The target is an (S)-ureidoglycine aminohydrolase cupin domain-containing protein from Actinomycetes.

Target sequence: MTTPHPVPAQRDHIEGRNLPPMAMWPAEMMPRPIASNRNAVWYAGEELISCVYEADDGTVAFTDLPYDEHVHILNGRAVLTSSDGRVDTYGPGDWFVAPKGWSGTWEMTGGYRELIVFHAASLVKAAKEWGID

Starting binder sequence: SFDWFEELLEELKKYFEKHGMDFEDFSENFDEFVKDFAKNIKDPKKIYIFVVILMIYLQYRNQ

Computed backbone of the complex, before any changes:
């Protein structure tokens, strides 16, 4: 049994350096295509998963999010337009939750970078429901 | 190694077997694999979940 210790996010990731390349979202999910994006999973424990995600300017459409995502904006600007037409805008230092069930578009501009936290068991549950088909 | 990670890998492998896809080959063709998956599934919720799982898997595989 190893003693657990605190795990810090890497400063270079938070500041937008050395983020590993990430596969692009499918074209049908991007009303405005993102040229490239990158993501580091800096923590993946028994309960929580956290990533730093960065994208070139563009927009991604999400349908019926499978779980809550806690989001901290590190750089740039997020404009979320929910399926009922409500628009919410966030900049550096803002945080919010994109809740389970949310549908809408997520516009990313200005060197967009975010810190994300979500629940590991909720991802597993969603993946198991995915496998039913 | 975490129990939830092993569960995620098992679900991913089940999907590949069900759809006749080769799990072992995707790491070098990640973008192409996601594109092919999206064409086959066409369910945005499932596509989102798949992208997240794949992102986590590739992160751990390369460590």

All structures and changes in binding here are computed predictions, not measurements.

## Positions 38 and 50

I only have budget for variants that improve binding. Does mutating the binder's alanine 38 to glutamate and phenylalanine 50 to methionine qualify?

Prediction: It doesn't; binding is about level, so the starting design remains the parent. Glu38 keeps alanine's contact with target Pro26 but also approaches the like-charged target Glu28. Met50 lies against target Trp130, as phenylalanine does. The mutations may each be harmless, or may offset one another.

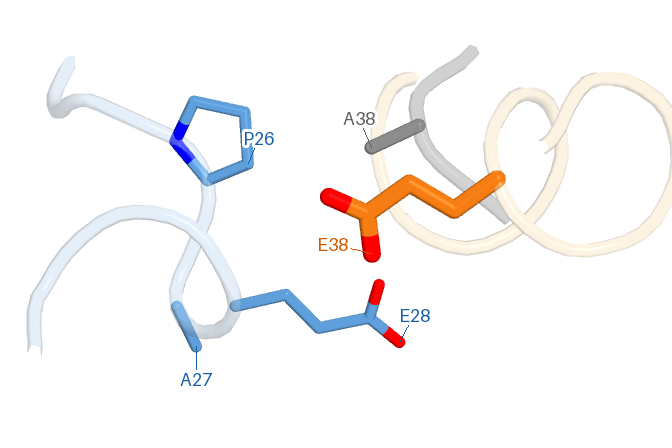
Alanine 38 to glutamate near target Pro26 and Glu28, with the old side chain gray, the new one orange and target residues blue. In every panel, a dashed line is a polar contact in that particular model; the text counts only contacts that most of the models share.

## Positions 7 and 49

True or false: with glutamate 7 to lysine and isoleucine 49 to leucine, the binder holds the target less well than the parent does?

Prediction: True, it binds less well. In the parent, Glu7 forms a salt bridge with target Lys128, and Ile49 nestles among target Pro66, Ala126, Ala127 and Trp130. Charge repulsion or leucine's different branching could be responsible, but the variant has no reliable modelled pose to consult.

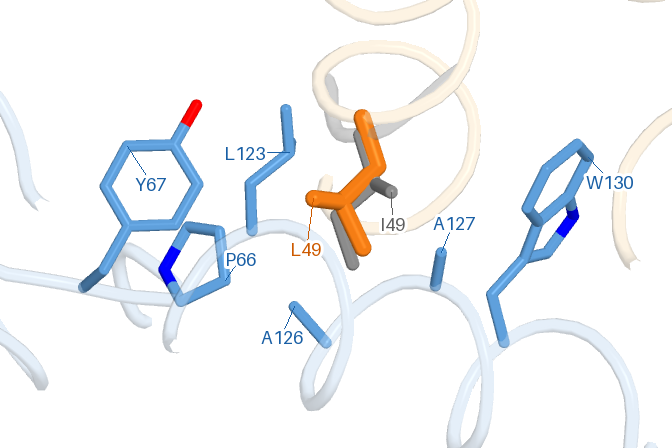
Isoleucine 49 to leucine among target Pro66, Ala126, Ala127 and Trp130.

## Position 45

Would the lysine 45 to arginine variant outcompete the parent for the target?

Prediction: Yes, plausibly it would, and it becomes the parent. Arginine preserves the salt bridge to target Asp64 and trades contact with target Pro66 for Thr63 and Trp130. Its broad, flat guanidinium group probably covers more surface while supplying the same charge.

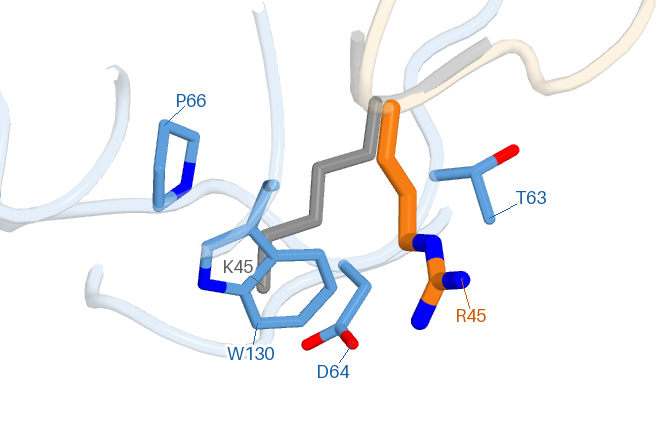
Lysine 45 to arginine beside target Thr63, Asp64, Pro66 and Trp130.

## Position 31

Is aspartate 31 to arginine an upgrade?

Prediction: No, a severe downgrade. The parent's Asp31 hydrogen-bonds to the backbone of target Met24. A short carboxylate is well suited to accepting such a bond, which a long, positive arginine probably cannot reproduce. Where the variant would sit is uncertain.

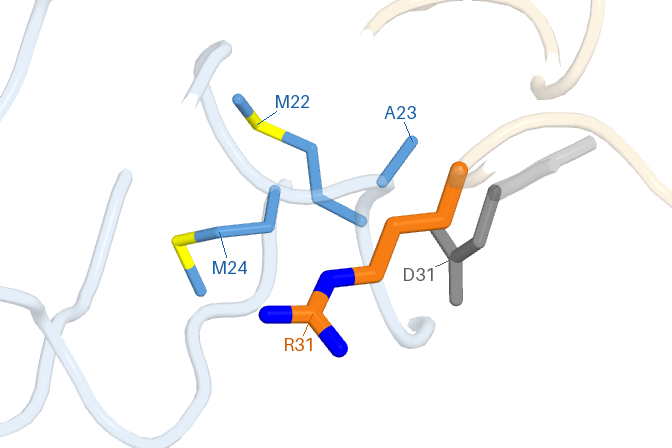
Aspartate 31 to arginine beside target Met22, Ala23 and Met24.

## Positions 7 and 48

Only better binders earn a place in my budget. Does glutamate 7 to lysine with tyrosine 48 to aspartate qualify?

Prediction: It doesn't; binding falls sharply, and no dependable pose emerges. The parent's Tyr48 sits among target Trp25, Met29, Phe62, Leu65 and Pro66 and hydrogen-bonds to target Glu69. Aspartate would put a negative charge in a greasy pocket beside an acid. That is a likely cost, though the charge reversal at position 7 may contribute.

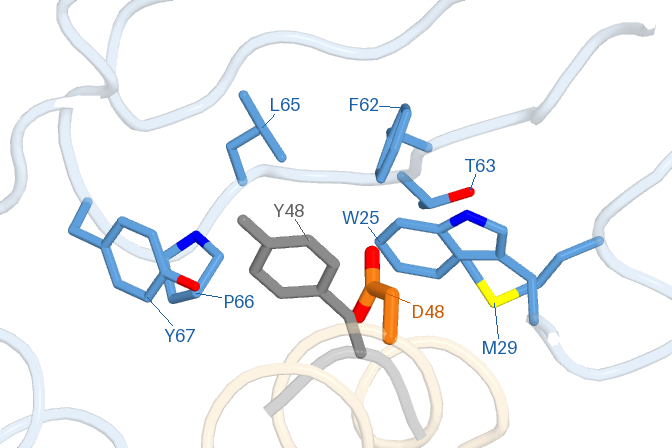
Tyrosine 48 to aspartate among target Trp25, Met29, Phe62, Leu65 and Pro66.

## Position 8

True or false: with leucine 8 to alanine, the binder no longer matches the parent's grip on the target?

Prediction: True, it binds less well. Leu8, on the binder's first helix, rests against target Leu123. Alanine is probably too short to keep this hydrophobic contact, although the variant cannot be placed with confidence.

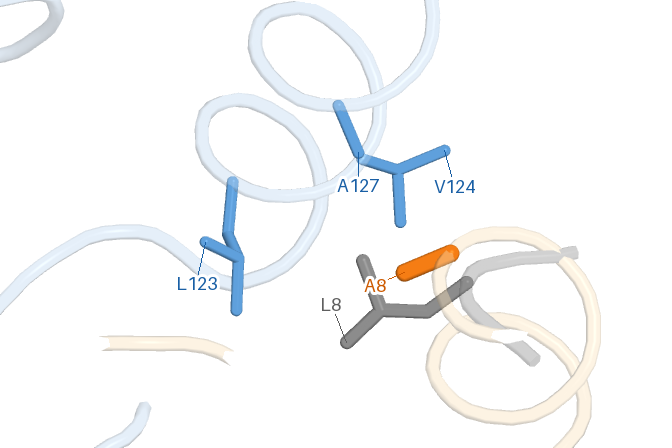
Leucine 8 to alanine near target Leu123, Val124 and Ala127.

## Position 4

Would the tryptophan 4 to phenylalanine variant beat the parent to the target?

Prediction: Plausibly not; they look evenly matched, so tryptophan stays. Phenylalanine retains contact with target Ala44, Ile49, Ala120 and Val124. It loses target Glu46 and touches target Gly45 without tryptophan's hydrogen bond to that backbone. Covering the nonpolar patch seems to matter more than the bond, though new contacts elsewhere, such as binder Tyr48 with target Tyr67, may compensate.

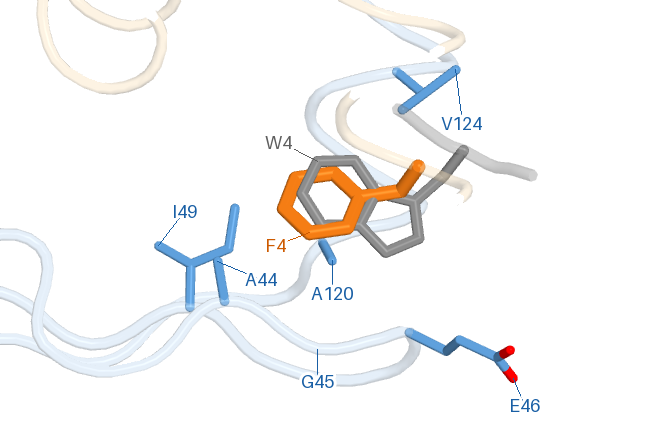
Tryptophan 4 to phenylalanine among target Ala44, Gly45, Ile49, Ala120 and Val124.

## Positions 47 and 50

Is isoleucine 47 to threonine with phenylalanine 50 to valine an upgrade?

Prediction: Yes, an upgrade, and both mutations carry forward. Thr47 keeps isoleucine's contacts with target Pro26 and Met29, while position 50 only grazes target Ile132 before and after. Elsewhere, binder Tyr15 gains target Gly131 and binder Ile53 gains target Leu123, while the salt bridge from binder Glu7 disappears. Smaller side chains may let the binder settle differently, but neither mutation can be credited alone.

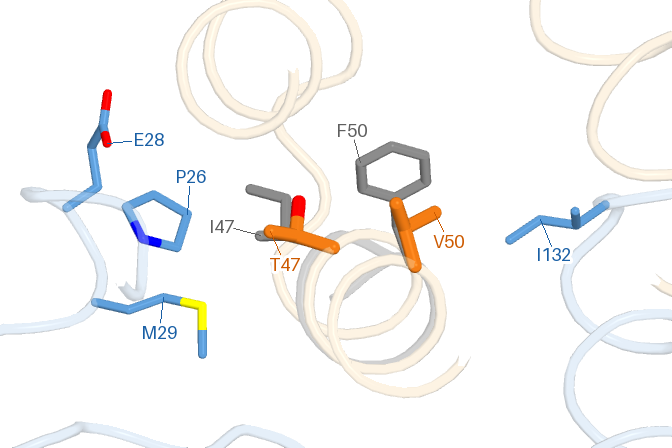
Isoleucine 47 to threonine and phenylalanine 50 to valine, with target Pro26, Met29 and Ile132.

## Position 38

My budget covers only gains in binding. Does alanine 38 to methionine make the cut?

Prediction: It doesn't; binding drops steeply, with no trustworthy pose. The parent's Ala38 lies against target Pro26. Crowding is tempting to blame, but the fairly long glutamate was tolerated in an earlier pair, so size alone is insufficient. The contacts leave this loss unexplained.

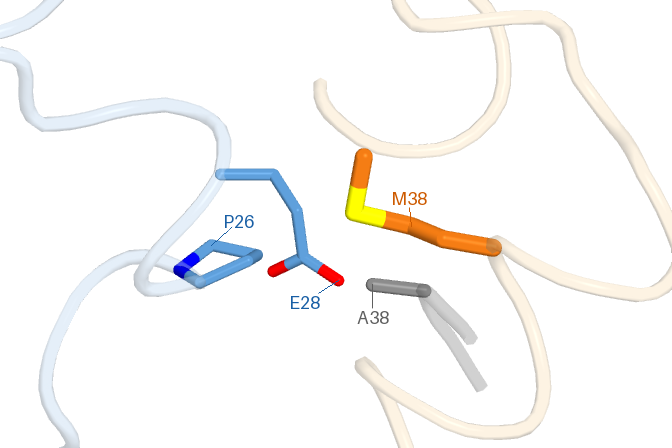
Alanine 38 to methionine near target Pro26 and Glu28.

## Positions 8 and 31

True or false: leucine 8 to phenylalanine with aspartate 31 to glutamate leaves the binder weaker than the parent?

Prediction: True, it binds far less well. Both mutations keep the chemical class but add size. Phenylalanine might fit poorly where leucine meets target Leu123, and glutamate might overshoot aspartate's hydrogen bond to target Met24. The pose is uncertain, and the two effects cannot be separated.

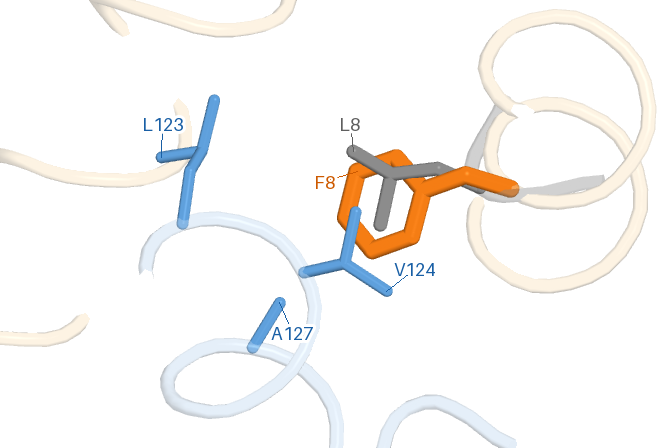
Leucine 8 to phenylalanine near target Leu123, Val124 and Ala127.

## Position 30

Would the phenylalanine 30 to arginine variant outcompete the parent?

Prediction: Yes, plausibly by a wide margin, and it takes over as parent. Phe30 hardly reaches target Ala23, whereas arginine lies against both Ala23 and Pro21 in that target loop. Binder Asp31 also gains packing against target Met24, and binder Ile49 against target Ile132. No salt bridge appears, so the benefit may come from arginine's reach and flexibility.

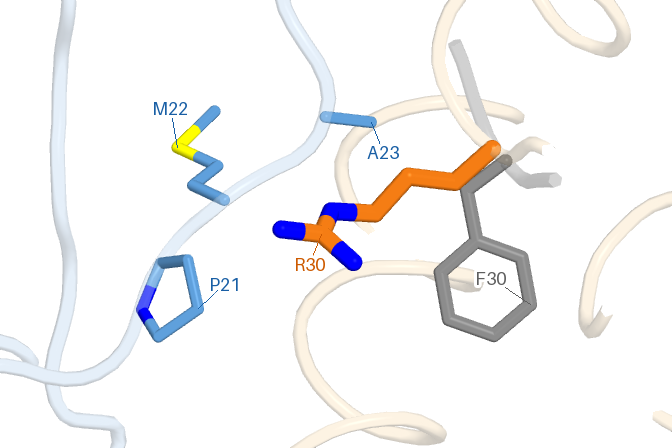
Phenylalanine 30 to arginine beside target Pro21, Met22 and Ala23.

## Position 46

Is lysine 46 to serine an upgrade?

Prediction: No, a large downgrade. Lys46 lies along target Trp130 and Ile132 and hydrogen-bonds to the Trp130 backbone; serine makes no lasting contact. Binder Arg45, Ile49 and Ile56 each lose a contact too. Lysine's hydrocarbon stem and polar tip apparently help hold this end of the target in place.

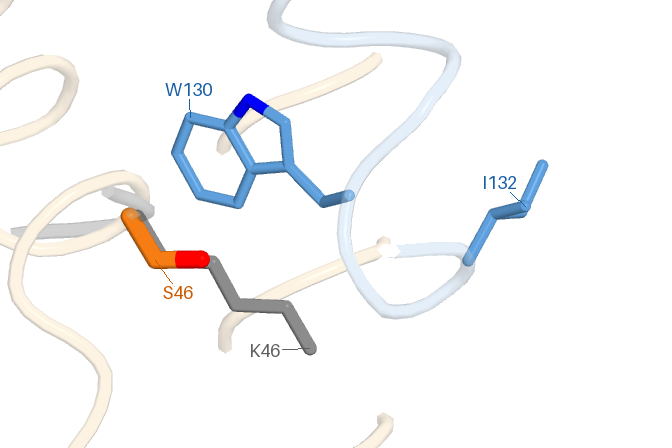
Lysine 46 to serine near target Trp130 and Ile132.

## Position 48

I can only pay for improved binding. Does tyrosine 48 to histidine qualify?

Prediction: It doesn't; binding is flat, and tyrosine stays. Histidine still meets target Trp25, Phe62 and Pro66, but loses Leu65 and the hydrogen bond to Glu69. This suggests that a ring in the pocket matters more than the hydroxyl, consistent with the earlier loss in the variant carrying aspartate.

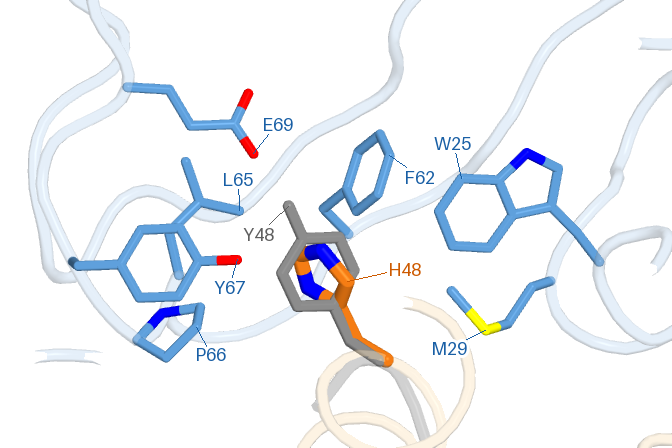
Tyrosine 48 to histidine among target Trp25, Phe62, Leu65, Pro66 and Glu69.

## Positions 2 and 11

True or false: with phenylalanine 2 to leucine and glutamate 11 to lysine, the binder falls behind the parent?

Prediction: False; it binds better now, and both mutations are kept. Leu2, in the binder's opening loop, adds target Gly45 to phenylalanine's contact with Ala44. Position 11 touches target Asp133 either way, but lysine replaces a like charge with an opposite one, though no salt bridge is seen. Either mutation could account for the gain.

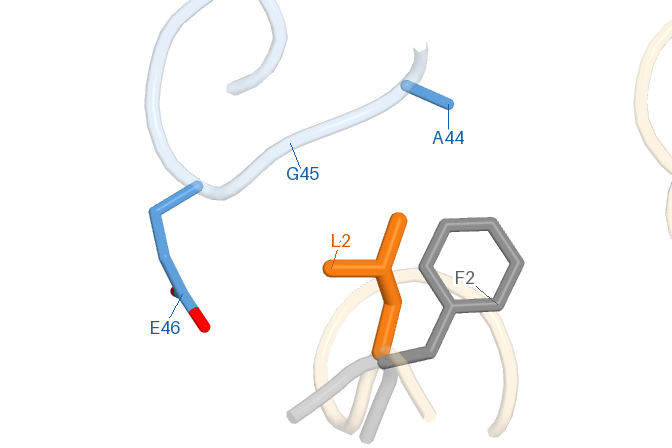
Phenylalanine 2 to leucine beside target Ala44, Gly45 and Glu46.

## Positions 8 and 49

Would a variant with leucine 8 to isoleucine and isoleucine 49 to valine outcompete the parent?

Prediction: No, plausibly it would lose. Binder position 8 shifts from target Leu123 to Val124 and Ala127. Val49 keeps target Pro66 and Ala127 but gives up Ala126, Trp130 and Ile132. Being one carbon shorter, valine probably underfills the site, though the shift at position 8 may also cost something.

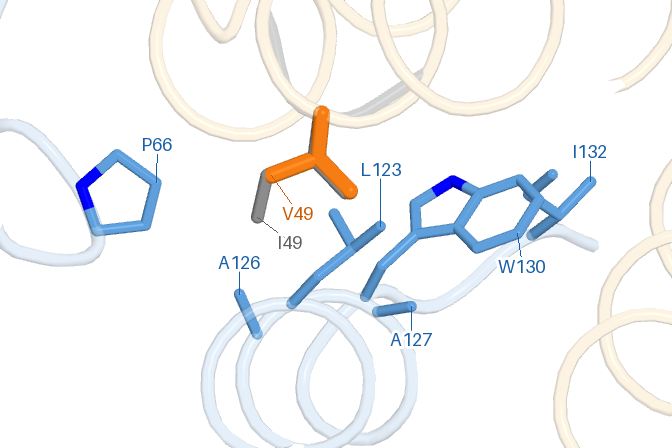
Isoleucine 49 to valine among target Pro66, Ala126, Ala127, Trp130 and Ile132.

## Position 8

Is leucine 8 to proline an upgrade?

Prediction: No, a major downgrade. Proline loses target Leu123 and merely brushes target Val124 and Ala127. It also lacks the backbone NH that a helix needs, so it probably distorts the binder's first helix. In keeping with that, binder Trp4 loses its hydrogen bond to target Gly45, and binder Leu2 and Tyr15 lose contacts.

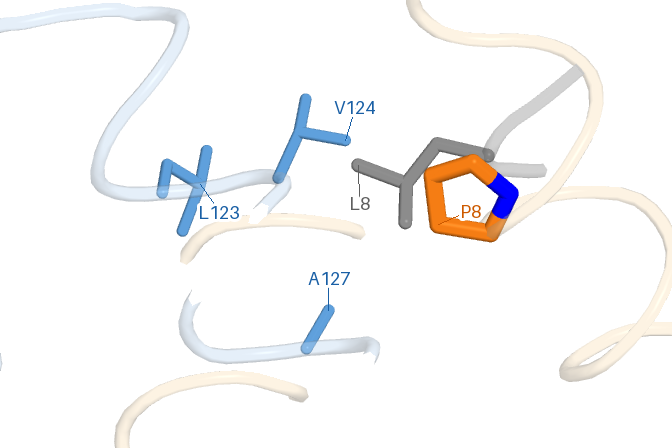
Leucine 8 to proline near target Leu123, Val124 and Ala127.

## What the target wants

The best design carries Leu2, Lys11, Arg30, Arg45, Thr47 and Val50, and is predicted to bind far better than the start.

Its sequence: SLDWFEELLEKLKKYFEKHGMDFEDFSENRDEFVKDFAKNIKDPRKTYIVVVILMIYLQYRNQ

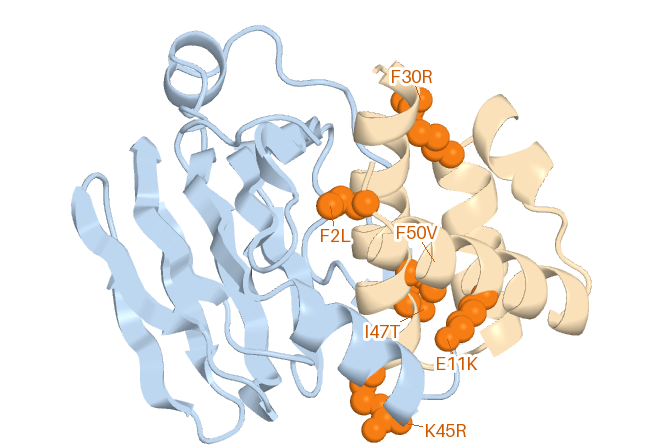
The whole final complex, with the target pale blue, the binder pale orange and side chains that differ from the start as orange spheres.

The binder's fourth helix carries much of the interface. There, the predictions favor arginine at 45 against target Asp64, a long lysine at 46 along target Trp130, a ring at 48 in the pocket by target Trp25, and isoleucine at 49. Smaller residues at 47 and 50 are favored as a pair.

On the flanks, they favor an aromatic at binder position 4, leucine at 8 against target Leu123, and Leu2 together with Lys11. Along the target's Pro21 to Pro26 loop, they favor arginine at 30, aspartate at 31 and keeping alanine at 38.

They argue against shortening binder residues 8 or 46, proline at 8, arginine at 31 and methionine at 38. Lysine at 7, aspartate at 48 and even conservative swaps at 49 also look risky, although each appears only alongside another mutation.